# A nanobody against cytidine deaminase

The target is cytidine deaminase from a Nitrospirota bacterium: MSELLVLIKAAQEALGFSQPRYSNFSVGVAVQTESGRVYKGSNFENPSLMMSLCAEKVAILKALSEVKEDIKKILILSQEDEYCYPCGSCRQFIYEFCPQAEIYLYSSKGIKKYTIEELLPHAFKR

The starting nanobody, with both chains numbered sequentially: DVQLQASGGGSVQAGGSLRLSCVASQNIFEFNFTGWYRQVPGSQRERVALIRFTGTTDAGSVEGRFTISRDNAKNSIYLQMNNLKPEDSAVYYCRALVVDEYWGQGTQVTVSS

Modelled complex:
Amino acid sequence: MSELLVLIKAAQEALGFSQPRYSNFSVGVAVQTESGRVYKGSNFENPSLMMSLCAEKVAILKALSEVKEDIKKILILSQEDEYCYPCGSCRQFIYEFCPQAEIYLYSSKGIKKYTIEELLPHAFKR
Amino acid sequence: DVQLQASGGGSVQAGGSLRLSCVASQNIFEFNFTGWYRQVPGSQRERVALIRFTGTTDAGSVEGRFTISRDNAKNSIYLQMNNLKPEDSAVYYCRALVVDEYWGQGTQVTVSS
């Protein structure tokens, strides 16, 4: 099974655990580390939307809390049949913690691949 | 390595019905995007029906006249086309998306007024 197919299946499984209580928009994410470990995340929403957790952050933090490896691949999908791009805060989060990761978006239209520099060309830096 | 075979096209009078079939050489439809597209000469293919990986479909395809369905035991998807109009005349293609995209060879539908 290809690495991308493994990530697609993992992200689809994660989607089923989404708690999109206010937007009704479910997102599933799978990340893969250097050694091939896969971590899954889904979005969890709060009445204060600023306290909601994006699927990307959940998946990335799970991986980084368990292993000291770079994240090499991030795959994002949603319940809809269009591409689900990470929001601005998640783009900044990826820039900080996974700057070398290949970012894959999966939808009914196929797979798109990005780097974080392509998605956030003028990232906030200190 | 994956092959899709579309069938069921033909000629029909306006107001008629047709049922298209698409069979896959292996079990590919269960958890992937699958759908039907159509194309007239000189135009791009347009989506007419989709089953999402969640199992839900796009409701009301082509003014509610087209319905997609799946039979996993037969590795098949279908397109039921009702109340056909001359503007529905096209080549109809089935599609499956796994990592890569696979297309059937097409089946011609011709609707006469």

All structures and binding outcomes here are computed predictions, and none has been tested by experiment.

## CDR3 and the Tyr106 strand

The first trial makes the mutation L97F in CDR3. The binder's Leu97 rests against the target's Tyr106, Ser108 and Gly110, and its backbone hydrogen-bonds to Tyr106. Predicted affinity is much lower than for the starting design, which remains the baseline. No reliable binding arrangement emerges, perhaps because the ring cannot be accommodated with the neighbouring loops as they stand.

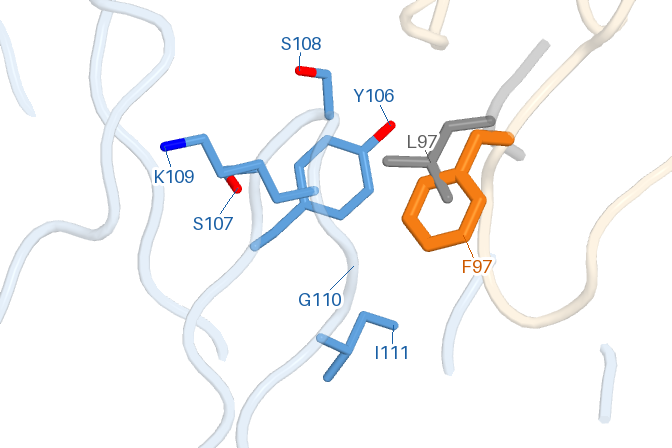
L97F beside target residues Tyr106 to Ile111, with the old side chain in gray, the new one in orange and the target in blue. Only one of the repeated predictions is pictured each time, with dashes for its possible hydrogen bonds; only those that persist from model to model count as bonds in the text.

L97I replaces the same leucine with its β-branched isomer. This is predicted to strengthen binding, and it becomes the baseline. Ile97 keeps the backbone bond but now leans on the target's Lys109. In CDR1, Asn32 and the Phe33 backbone gain hydrogen bonds to the target's Tyr106, and Ile28 reaches the target's Leu5. The better seating of CDR1 may outweigh the polar contacts lost by the binder's Arg47, Arg95 and Val98.

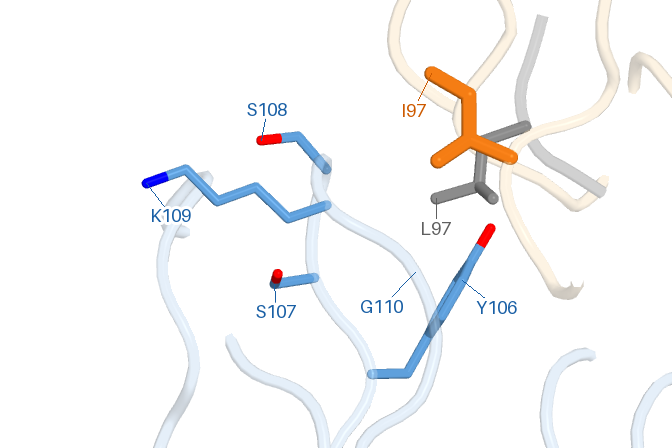
L97I with target residues Tyr106 to Gly110.

## The helix face and its margins

N32Q/F53R alters two loops. Asn32 in CDR1 hydrogen-bonds to the target's Tyr106, while Phe53 in CDR2 lies against Gln12 and Leu15 of the target helix. The pair is computed to be highly unfavorable, and the complex cannot be modelled with confidence. Glutamine may overreach the hydrogen bond, or arginine may be ill suited to a leucine neighbour, but the trial cannot separate the two.

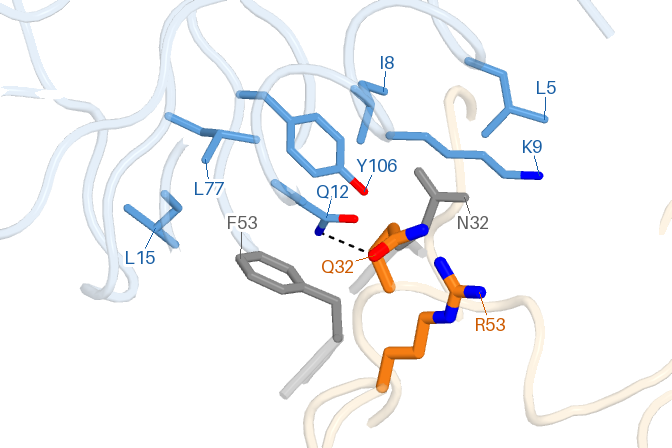
N32Q/F53R with target residues including Gln12, Leu15 and Tyr106.

Next comes V98L. The binder's Val98 touches Leu5 and Ile8 on the target helix and shares a backbone hydrogen bond with the target's Ile111. The mutation is predicted to diminish binding sharply, leaving the nanobody's placement uncertain. With the rest of this baseline unchanged, the longer side chain may not fit between helix and strand.

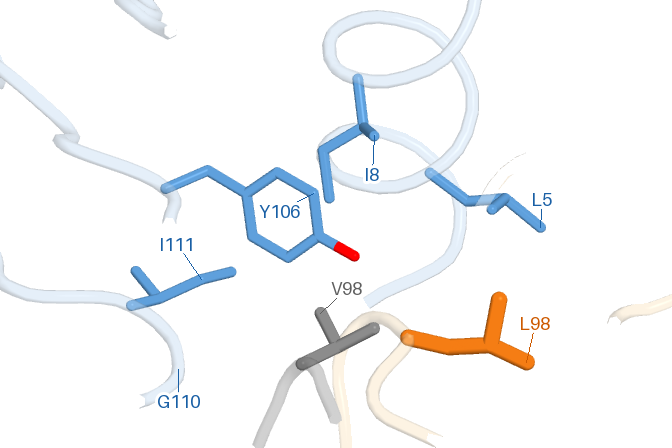
V98L with target residues including Leu5, Ile8 and Ile111.

D100E lengthens an acidic CDR3 residue that has no lasting contact with the target. Predicted affinity is far lower, and no dependable complex is found. The contacts do not explain this, although an effect on loop shape is possible.

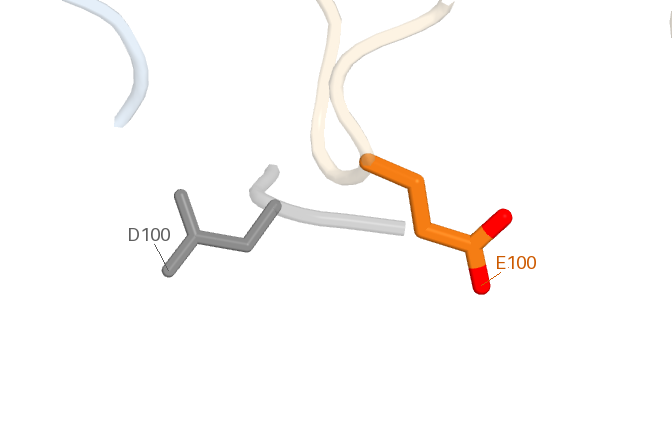
D100E, with no target residue near enough to be drawn.

F53Y adds a hydroxyl to the binder ring that lies against the target's Gln12 and Leu15. Predicted affinity is essentially unchanged, and the baseline keeps phenylalanine. Tyr53 retains the contact with Gln12, though not with Leu15, suggesting that either aromatic ring can serve here.

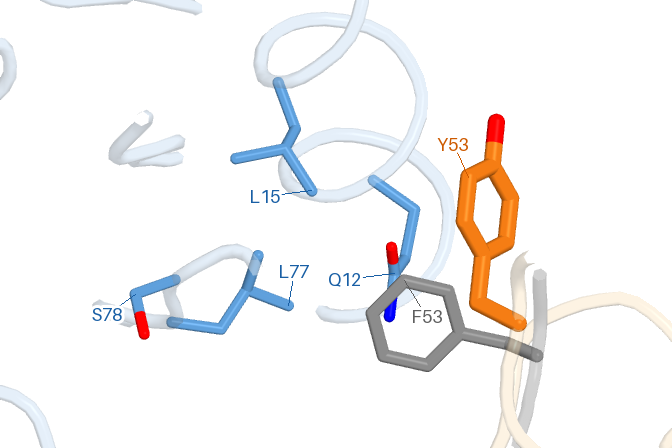
F53Y with target residues Gln12, Leu15, Leu77 and Ser78.

## The charged patch at Asp81

R52T changes a CDR2 arginine that lies alongside the target's Asp81 and forms a salt bridge with it. This is predicted to weaken binding greatly. Thr52 makes no persistent target contact, being short and uncharged. The binder's Ile97 gains contact with the target's Ser108, and the binder's Asp58 no longer sits near the like charge of Asp81, but neither change appears to make up for the lost ion pair.

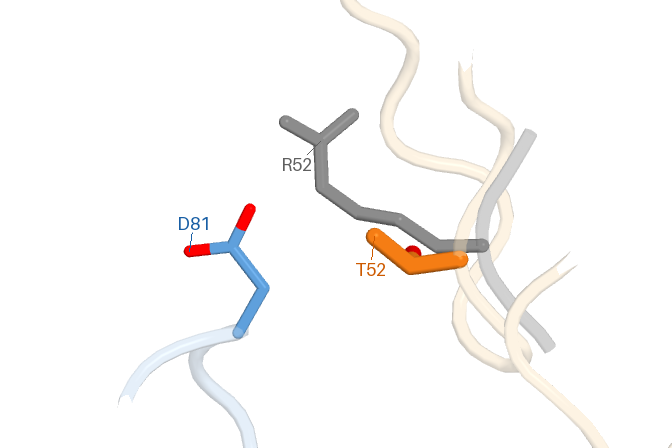
R52T with the target's Asp81.

## CDR1 and CDR3 beside Leu5

F29S/V98L combines a CDR1 mutation with the leucine tried earlier. The binder's Phe29 has no steady partner on the target, while Val98 contacts the target's Leu5, Ile8 and Ile111. Together the mutations are predicted to boost binding, and both enter the baseline.

The nanobody shifts its position. Leu98 touches the target's Leu5, and its backbone now bonds to Tyr106. The binder's Asn32 adds a hydrogen bond to the target's Gln12 and nestles against Tyr106, while Ile28 and Phe31 of CDR1 give up their helix contacts. Ser29 itself stays clear of the target. Since V98L alone is computed to be unfavorable, removing the ring at 29 may permit an arrangement that suits leucine, although F29S is never tried by itself.

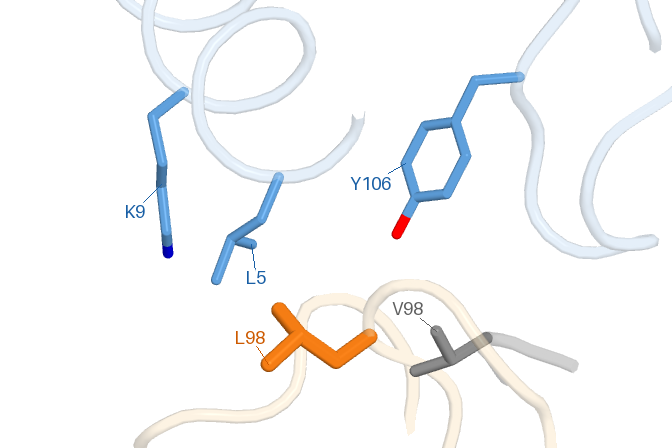
V98L with target residues Leu5, Lys9 and Tyr106, the old binder superimposed on the new pose.

L98F puts a ring in place of the binder leucine that meets the target's Leu5 and bonds to Tyr106. Predicted affinity is much lower. Phe98 preserves both interactions, and the binder's Ile97 gains contact with the target's Lys109, so the contacts offer no clear explanation.

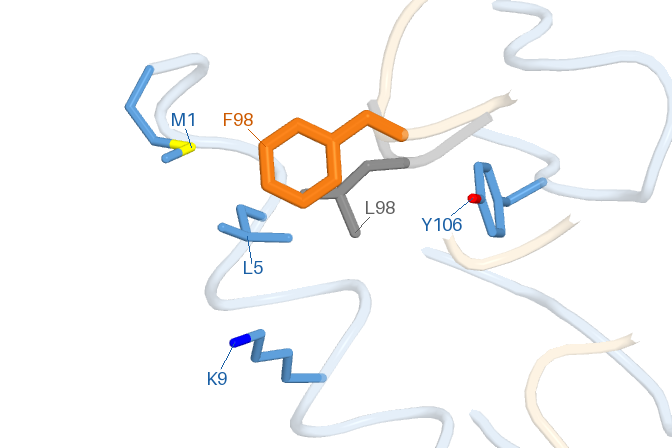
L98F with target residues Met1, Leu5, Lys9 and Tyr106.

In N32L/L98D, the binder's Asn32 starts out hydrogen-bonded to the target's Gln12 and Tyr106, and its Leu98 sits against Leu5. The combination is computed to be strongly unfavorable, with no trustworthy placement on the target. Leucine cannot make asparagine's side-chain hydrogen bonds, and aspartate brings a charge to a nonpolar contact, so either could be responsible.

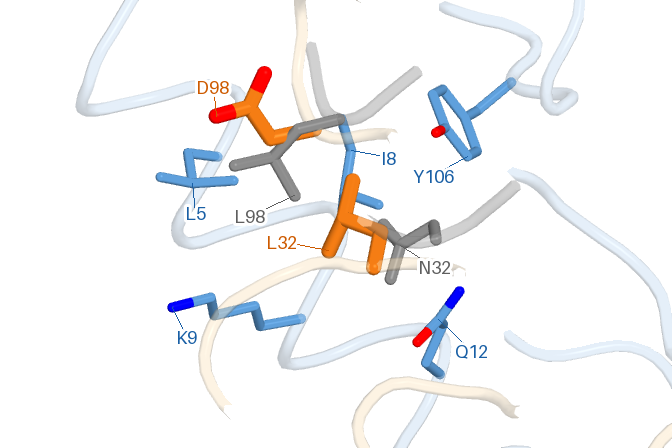
N32L/L98D with target residues including Leu5, Gln12 and Tyr106.

## Side chains at Leu15 and Tyr106

F53K swaps the CDR2 ring lying on the target's Gln12 and Leu15 for a flexible, charged chain. It is predicted to diminish binding substantially. Lys53 finds no stable contact, and the neighbouring Arg52 lies less closely against the target's Asp81. Given that tyrosine is tolerated, this patch probably prefers a broad, flat side chain.

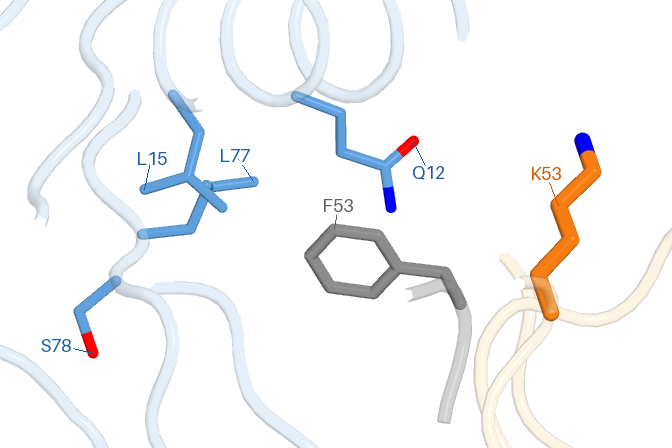
F53K with target residues Gln12, Leu15, Leu77 and Ser78.

I97F revisits position 97 of the binder, where isoleucine now touches the target's Tyr106 and Ser108. Predicted affinity is higher, and Phe97 joins the baseline. The ring spans the target's Tyr106, Gly110 and Ile111, apparently offsetting looser packing by the binder's Asn32, Arg52 and Val99. Glycine has no side chain, which may leave room for a ring to lie close to the strand. The contrast with the first trial suggests that this fit depends on the shift that accompanies F29S/V98L.

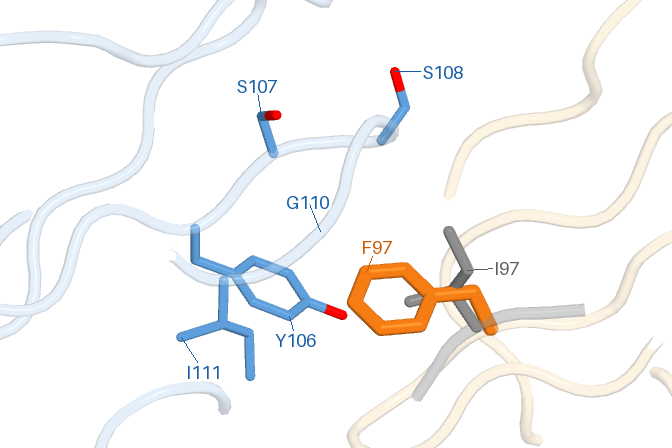
I97F with target residues Tyr106, Ser107, Ser108, Gly110 and Ile111.

## CDR3 and its neighbours

L50I/L98G changes Leu50 in CDR2, which only grazes the target's Asp81 and Ser108, and Leu98 in CDR3, which touches the target's Leu5. The pair is predicted to weaken binding and is not kept. Ile50 just brushes Ser108, while Gly98 holds the backbone bond to the target's Tyr106 but loses Leu5. That missing nonpolar contact is a plausible cause, though a contribution from L50I cannot be excluded.

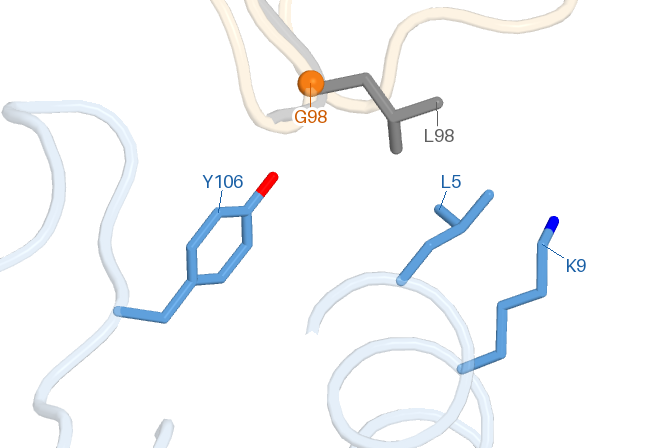
L98G with target residues Leu5, Lys9 and Tyr106.

V99N introduces an amide where the binder's Val99 rests against the target's Leu5. It is computed to be very unfavorable, and the bound arrangement becomes uncertain. A leucine side chain offers no hydrogen-bonding partner, so asparagine probably pays for shedding water with little in return.

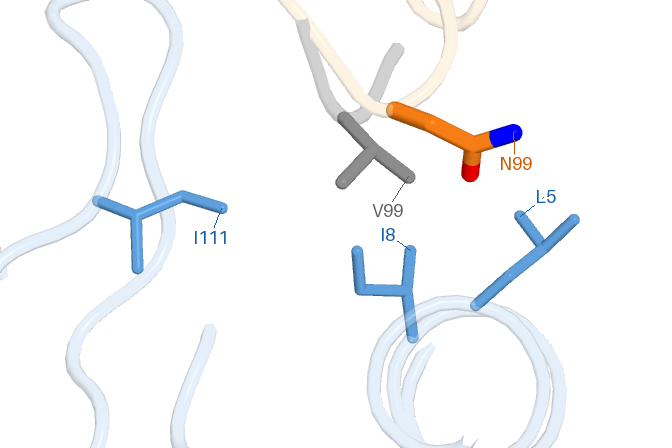
V99N with target residues Leu5, Ile8 and Ile111, the variant superimposed on the earlier design's pose.

N32I/F97Y replaces the binder's Asn32, which bonds to the target's Gln12 and Tyr106, and its Phe97, which covers Tyr106, Gly110 and Ile111. Predicted affinity is far lower, and no convincing complex results. The cause could be the lost amide at 32, a crowded hydroxyl at 97, or both.

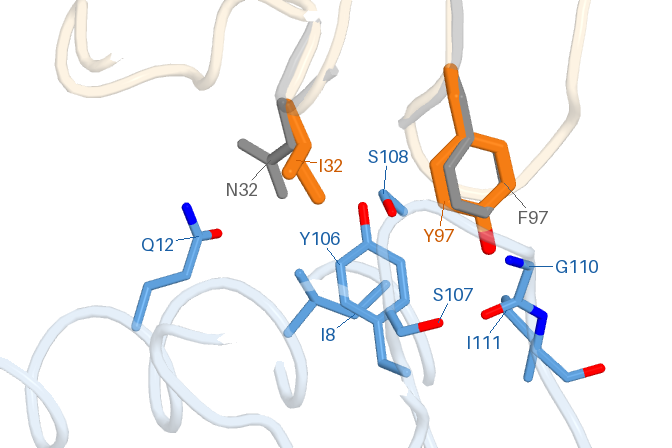
N32I/F97Y with target residues including Gln12, Tyr106 and Ile111, the variant superimposed on the earlier design's pose.

L98Y again replaces the binder leucine that contacts the target's Leu5 and Tyr106. The mutation is predicted to diminish binding, so leucine stays. Tyr98 keeps those interactions and also reaches the target's Ile8. As with phenylalanine, the contacts do not account for the loss, but the two results suggest that a ring fits this position poorly.

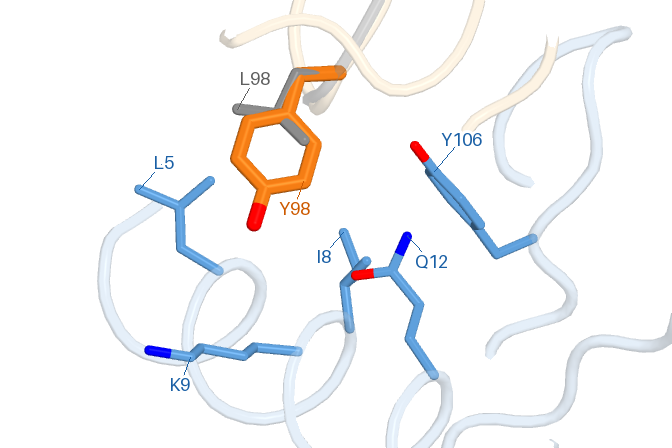
L98Y with target residues including Leu5, Ile8 and Tyr106.

## What the target asks of a binder

The best design comes from the I97F trial and differs from the start by F29S/L97F/V98L. Its interface is modelled with confidence, and its predicted affinity is much higher than that of the starting nanobody.

Its sequence is: DVQLQASGGGSVQAGGSLRLSCVASQNISEFNFTGWYRQVPGSQRERVALIRFTGTTDAGSVEGRFTISRDNAKNSIYLQMNNLKPEDSAVYYCRAFLVDEYWGQGTQVTVSS

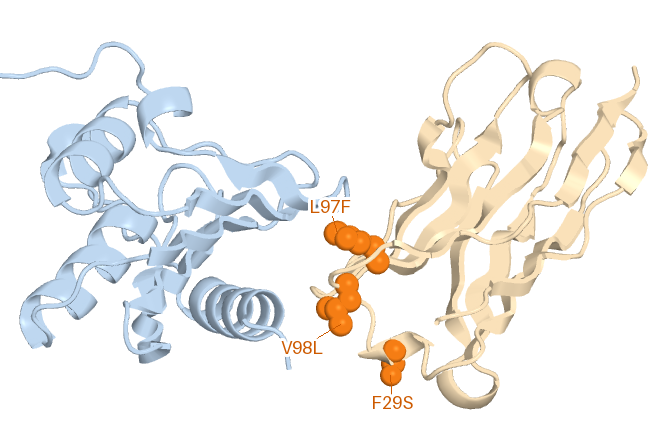
The whole final complex, with the target in pale blue, the binder in pale orange and the side chains that differ from the start as orange spheres.

The predictions favor a nonpolar CDR3, with Leu98 and Val99 against the target's Leu5 and Phe97 across its Tyr106, Gly110 and Ile111. These choices depend on context, since Leu98 is favored only alongside Ser29, and Phe97 only with both in place.

In CDR2, the predictions favor an aromatic residue at 53 facing the target helix, and Arg52 to pair with the target's Asp81. The binder's Asn32 links the target's Gln12 and Tyr106 and appears worth keeping, although it is only ever replaced together with another residue. The binder's Phe33 and Arg95 engage the target around Ser108, and its Arg47 also pairs with Asp81, but no trial mutates them.

The changes to avoid, on these predictions, are a ring at binder position 98, a polar amide at 99, lysine at 53 and loss of the arginine at 52. Even Asp100, which makes no steady contact with the target, is best left unchanged.